# A nanobody against a Bacteroidota metal-binding protein

The starting design is a 120-residue nanobody (VHH) that lies across several strands, a helical stretch and neighbouring loops of its target, a metal-binding protein from Bacteroidota. Every structure and outcome here is a computed prediction, unconfirmed by experiment.

Target sequence: MKKLPKLGCACEKQDLIESEYRTSNVGIDFTGGRNAEVSIIQCKLCQRIWLKYLVENESLTKSWRWYKGIIAKKEVAGMRPEDAVEHLENLDWYIFGGSYFESTGTFGQGKLNVDL

Starting design: QVQLVESGGALVQPGGSLRLSCAASGRGFSEYTMRWYRQAPGKEREWVAYINADSDLILYEDSVKGRFTISRDDARNTVYLQMNSLKPEDTAVYYCAARLYGRYGTPDYWGQGTQVTVSS

Co-folded model of the target and the binder:
């Protein structure tokens, strides 16, 4: 990790439960045959706005992966499901977790592991 | 699949107020995310405000935050932009835009715009 955020809010360390966010659904990313759910979520505690990407392979156990990374307010209105992976891969850092990684929140950078 | 018509643009003095309306025709308005953009002469179109389908995620561009309020009335298929404390730099054509939650290639729908002029 070349650039880690200062710790301030729980949402920067782990995947909070859905009631802790305001959520706007963006859509489904079907790239490569995936059915990945894309949403904009705003943490109710710190007001941070995240782009969240949630994907699984239904034929595999423990295949759930979620990624969330910062998105600027001005980028929210134009975000499309098919552009979410590129957005996240271009960030200095994002957070990921899920059953596949056996993690409730880990800092990551670069390519997302969205295909299994 | 949805048509949008903005109204309420006018000439107003600095410090004044206006309320813009964006009437939608078509089905499923309550499922759309709604947005306001503006374009001043010689400038690129810029995002102004955003409201999601449930009205619980609302975002504003920094220069309008505290002065502008976006809202929606799903029973009337209408989104509003209340603009207070208007400044000359708010002069622009204002556009509403809509996007349905969905799949690849879901288009943005745009209105034709309404002119707001803030001048003494």

Numbering is sequential along each chain, with no antibody scheme applied. In the binder's framework, Trp47 rests on target Lys73, Lys74 and Ala77. Target Lys73 also meets the binder's Tyr60 backbone, forms a salt bridge with its Asp62 and lies near its like-charged Lys65. From CDR1, Arg35 reaches target Ala77. CDR2 spans strands and helix with Tyr50, Asn52, Leu57 and Leu59, while CDR3 runs along target Asn25 to Ile28 and gathers around target Arg80.

Each variant is built on the current lead, initially the starting design.

## CDR hydrogen bonds and charge pairs

In this model, N52Y with G102I appears to leave the binder far worse at binding the target. Binder Asn52 hydrogen-bonds to the backbone of target Thr23 and leans on Ser24, while binder Gly102 pairs backbone to backbone with target Ile28. The variant cannot be placed reliably. Added bulk may obstruct these close approaches, but either edit could be responsible.

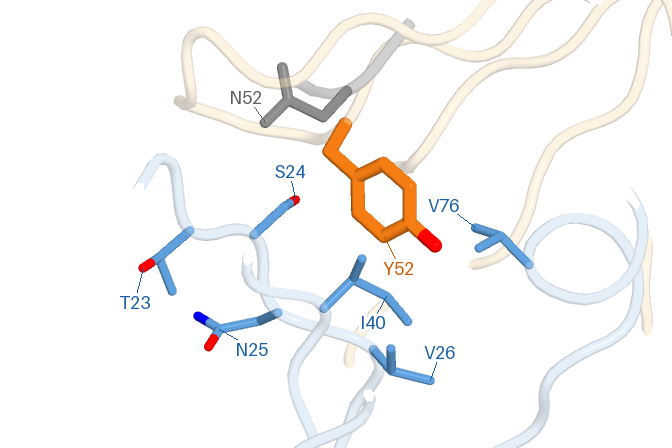
N52Y near target Thr23, Ser24 and Asn25, with the old side chain gray, the new one orange and target residues blue. Throughout, dashed lines are the polar contacts of just the one model drawn; only those that persist from model to model count as bonds in the text.

As long as R35W and D108Q are included, the binder is predicted to fall far short of the current lead. Binder Arg35 hydrogen-bonds to the backbone of target Ala77, and binder Asp108 forms a salt bridge with target Arg80. No dependable arrangement emerges after the edits. Tryptophan lacks arginine's flexible reach and glutamine lacks aspartate's charge, so both are plausible causes.

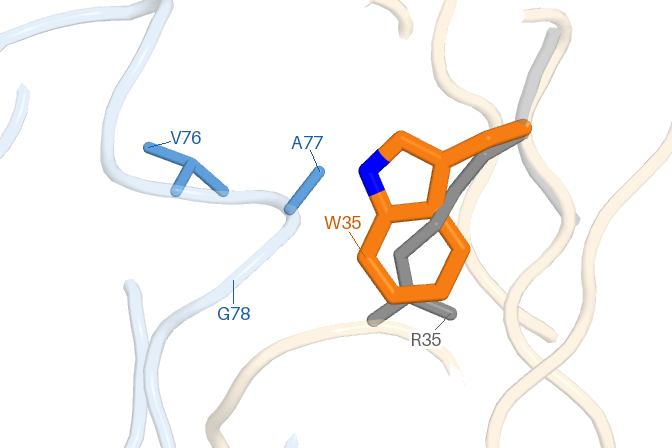
R35W beside target Val76, Ala77 and Gly78, with the variant laid onto the earlier design's pose.

## CDR3 along the target's strand and loops

The next edit is Y101P, and predicted affinity for the target improves. Binder Tyr101 lies against target Asn25, Val26 and Gly27. Proline keeps the contacts with Asn25 and Val26, and binder Tyr50 gains packing against target Ser24. Since proline restricts the backbone, the benefit may come from holding CDR3 in a suitable shape. This variant becomes the current lead.

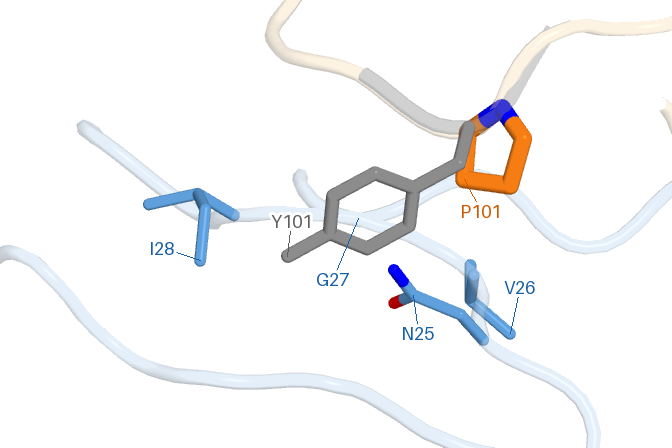
Y101P beside target Asn25, Val26, Gly27 and Ile28.

Now, when it comes to Y104F, modelled binding stays about where it was. In the current lead, binder Tyr104 rests against target Glu82, whereas phenylalanine rests against target Phe30. Removing the hydroxyl seems to trade one contact for another of similar worth. The edit is not kept.

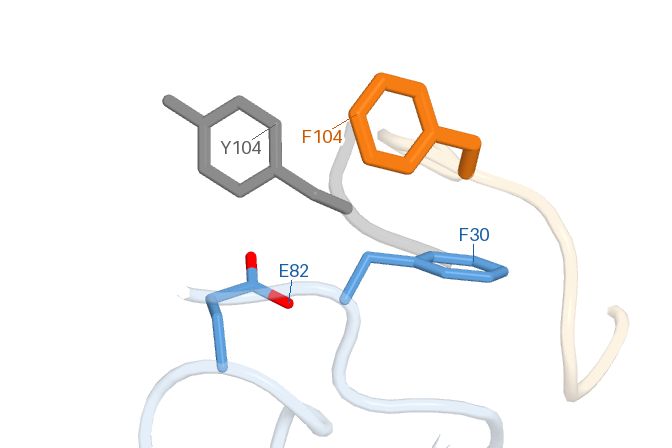
Y104F with target Phe30 and Glu82.

In this model, Y104K with D108W appears to weaken binding greatly. The edits remove the binder ring that meets target Glu82 and the carboxylate that pairs with target Arg80, and the variant's position becomes uncertain. Lysine could in principle suit a nearby glutamate, so the lost salt bridge is the likelier cause, though the edits are not separated.

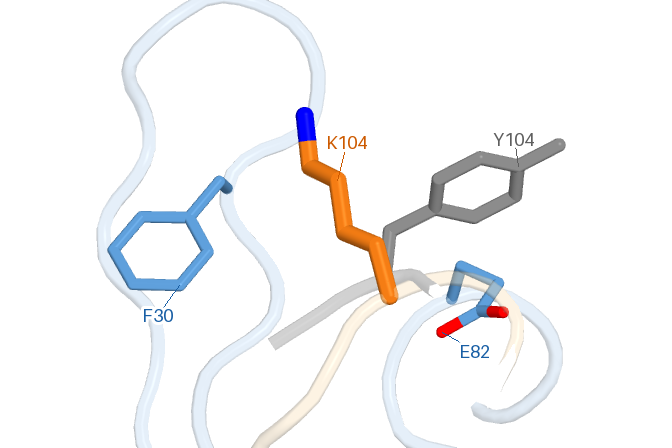
Y104K with target Phe30 and Glu82.

With P101E and G102L included, the binder is expected to underperform the current lead. Binder Pro101 sits against target Asn25 and Val26. Glutamate instead contacts target Ser24 and Asn25, hydrogen-bonding to the former and to the backbone of the latter. Binder Gly102, which in this lead only grazes target Val26 to Ile28 and Pro81, becomes a leucine that grazes Gly27 alone. Binder Arg103 gains a backbone hydrogen bond with target Ile28. The new bonds do not explain the decline, which may reflect a less suitable loop shape.

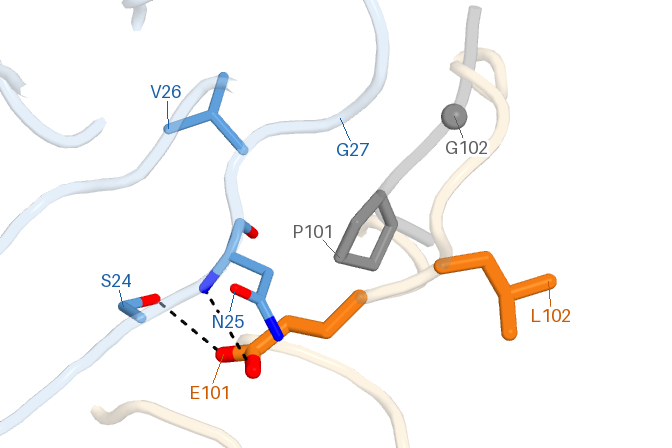
P101E and G102L along target Ser24, Asn25, Val26 and Gly27.

## CDR2 and CDR3 on a shared target strand

For N52Q with R103T, computed affinity drops sharply. Binder Asn52 bonds to the backbone of target Thr23, whereas binder Arg103 only brushes target Ile28 and Phe30. The variant has no trustworthy placement. Glutamine keeps the amide but adds a methylene, which may put it out of register with the target backbone. A contribution from R103T cannot be excluded.

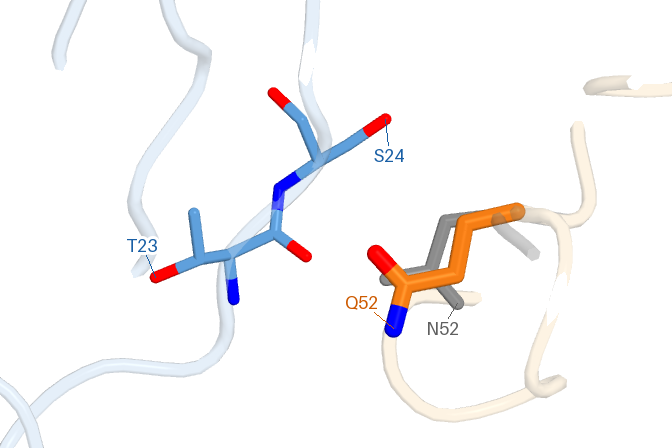
N52Q beside target Thr23 and Ser24.

When it comes to P101Q with T106D, predicted binding gets much worse. Binder Pro101 lies on target Asn25 and Val26, and binder Thr106 hydrogen-bonds through its backbone to target Arg80. The new contacts cannot be read with confidence. Aspartate near arginine looks attractive, but the existing bond depends on main-chain position, which either edit might disturb.

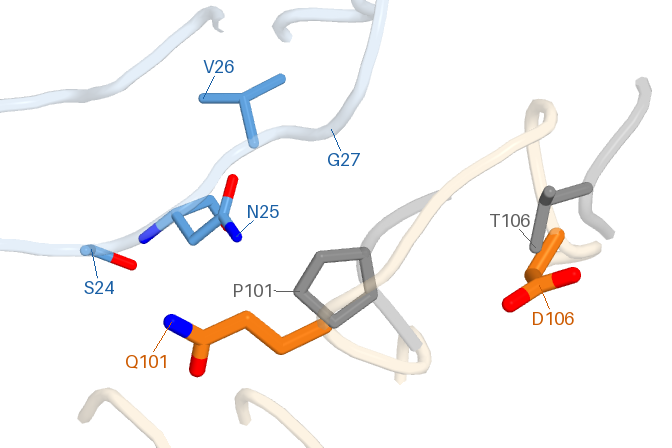
The P101Q and T106D variant, with target Ser24, Asn25, Val26 and Gly27.

In this model, R103I with Y104L appears to leave the binder no better or worse at binding. Binder Arg103 skims target Ile28 and Phe30, and isoleucine skims only Ile28. At binder position 104, packing against target Glu82 gives way to a faint contact with Phe30. These side chains seem to contribute little here, and neither edit is kept.

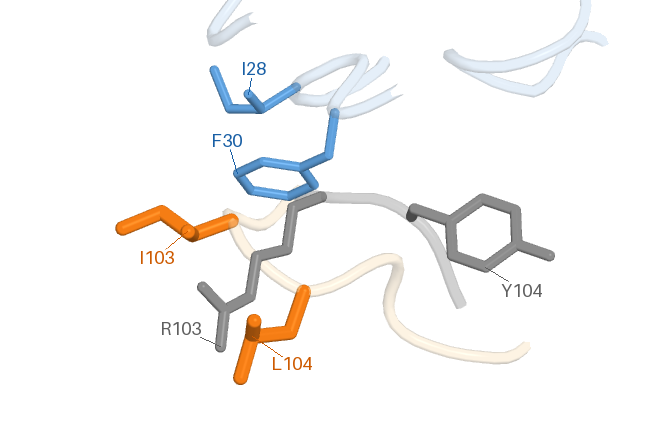
R103I and Y104L near target Ile28 and Phe30, with the old binder laid onto the new pose.

As long as Y50R is included, the binder is predicted to trail the current lead by a wide margin. Binder Tyr50 hydrogen-bonds to target Ser24 and packs against Ser24, Val76 and Ala77, bridging strand and helix. With arginine, no convincing complex emerges. A flexible, charged side chain probably cannot replace a ring on this partly nonpolar surface.

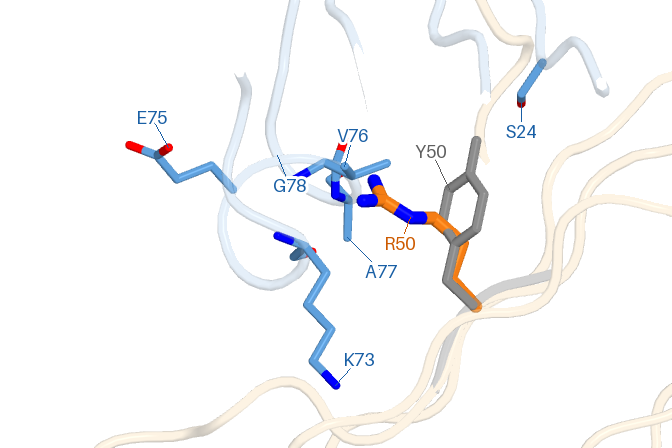
Y50R near target Ser24, Val76 and Ala77, with the variant laid onto the earlier design's pose.

Next come G102T and R103G, and predicted affinity improves. Both old binder residues touch the target only lightly. Afterwards binder Thr102 just reaches target Gly27, and binder Gly103 makes no lasting contact. The contacts do not explain the gain, and neither edit can be credited alone. Both join Y101P in the current lead.

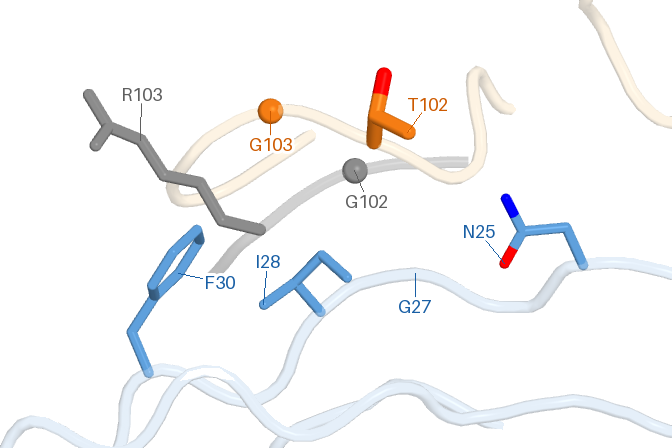
G102T and R103G near target Asn25, Gly27, Ile28 and Phe30.

## The CDR2 patch and the base of CDR3

Now, with N52T and L57M, modelled binding gets worse. Binder Thr52 still leans on target Ser24 but loses asparagine's bond to the Thr23 backbone, which binder Asp56 now engages. Binder Leu57 covers target Arg22, Thr23 and Gln42 in this lead. Methionine leaves Gln42 and adds target Ser24, Ile40 and Ile41. The lost asparagine bond may outweigh the broader packing, and the lead is unchanged.

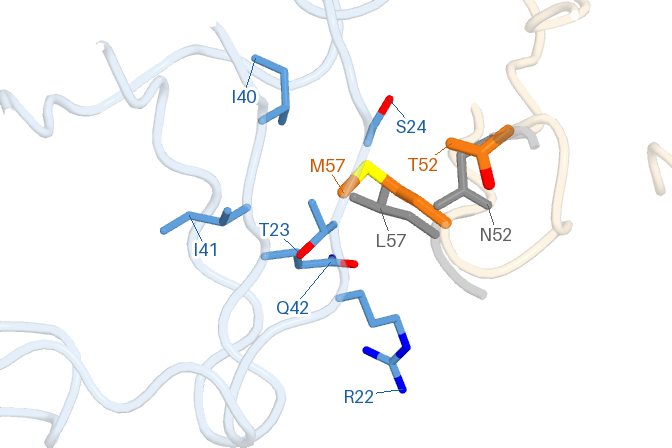
L57M and N52T beside target Arg22 to Ser24 and Ile40 to Gln42.

In this model, R99G with Y104L appears to weaken binding. Binder Arg99 hydrogen-bonds to the backbone of target Met79 and lies against Arg80, while glycine holds no stable contact. Binder Tyr104, now resting on target Phe30, becomes a leucine that hardly reaches it. Because Y104L was tolerated in an earlier pairing, losing the arginine is the more likely cause.

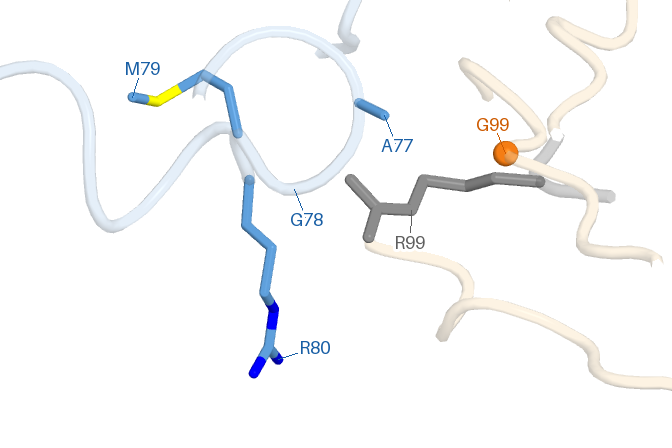
R99G near target Ala77, Gly78, Met79 and Arg80.

With L57T included, the binder is expected to bind far more weakly than the current lead. Binder Leu57 packs against target Arg22, Thr23 and Gln42, and with threonine the binder cannot be confidently positioned. Shorter, more polar and branched near the backbone, threonine probably fails to cover this patch.

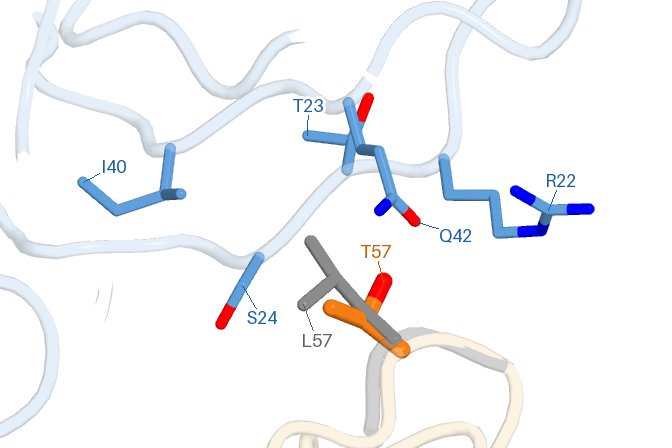
L57T near target Arg22, Thr23, Ile40 and Gln42, with the variant laid onto the earlier design's pose.

For N52F with L57M, computed affinity falls steeply. Phenylalanine cannot reproduce the bond from binder Asn52 to the backbone of target Thr23, and the complex is too uncertain to show new contacts. The same methionine paired with N52T did less harm, which suggests that a large ring fits position 52 especially poorly.

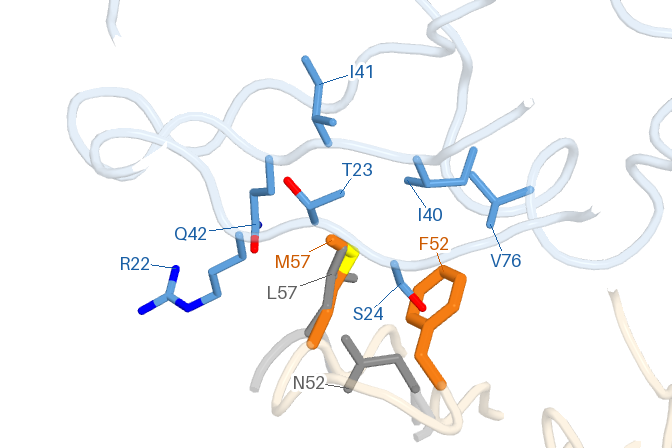
L57M and N52F near target Arg22 to Ser24, Ile40 to Gln42 and Val76.

When it comes to L57M with G103P, predicted binding gets better. Binder Met57 keeps leucine's contacts with target Arg22 and Thr23 and exchanges Gln42 for Ser24, Ile40 and Ile41. Binder Pro103 brushes target Ile28 and Phe30, where glycine had no steady contact, and binder Thr106 gains packing against target Pro81. Wider packing, a stiffer loop or both may help. The result also points to position 52 as the likely problem in the earlier methionine variants. Both edits are kept.

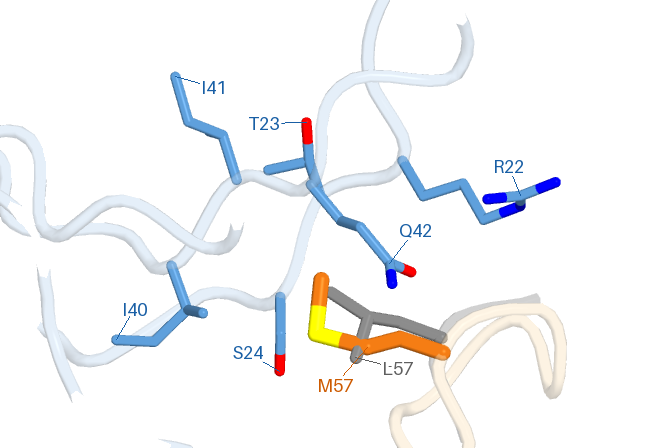
L57M against target Arg22 to Ser24 and Ile40 to Gln42.

## The whole interface

The best design of the series carries L57M, Y101P, G102T and R103P relative to the start, and is predicted to bind far better, with a confidently modelled interface.

Final design: QVQLVESGGALVQPGGSLRLSCAASGRGFSEYTMRWYRQAPGKEREWVAYINADSDMILYEDSVKGRFTISRDDARNTVYLQMNSLKPEDTAVYYCAARLPTPYGTPDYWGQGTQVTVSS

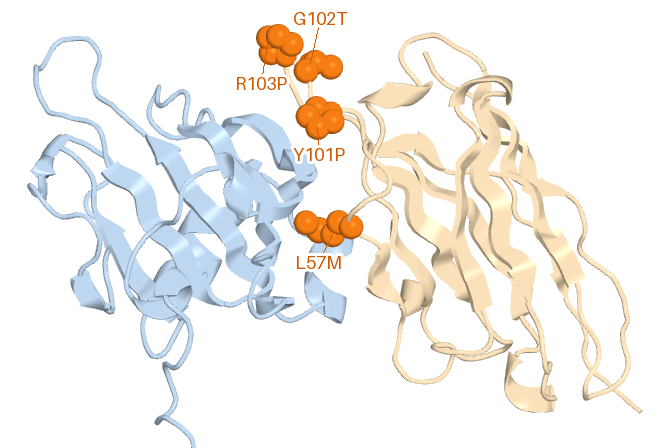
The whole final complex, with the target pale blue, the binder pale orange and side chains that differ from the start as orange spheres.

On the target's strands, the predictions favor a closely fitted CDR2. Binder position 50 suits tyrosine, which links target Ser24 to Val76 and Ala77. Binder position 52 suits asparagine, whose short amide reaches the backbone of target Thr23. Every variant replacing it fares worse, although each carries a second edit. Binder position 57 suits a long nonpolar side chain, leucine or methionine.

Around target Ala77 to Arg80, the favored designs keep binder Arg35 and Arg99 as donors to the target backbone, the Thr106 backbone bond and the Asp108 salt bridge, though this evidence comes from paired edits. Binder Trp47, Leu59, Tyr60 and Asp62 engage target Lys73 in both the starting and final models, but are never varied.

At the CDR3 tip, shape seems to matter more than added contacts. The predictions favor proline at binder position 101, accompanied by Thr102 and Pro103, while position 104 accepts tyrosine or phenylalanine. They argue against arginine at 50, a bulky ring at 52, threonine at 57, and giving up the charged side chains that meet the target's helix and adjoining loop.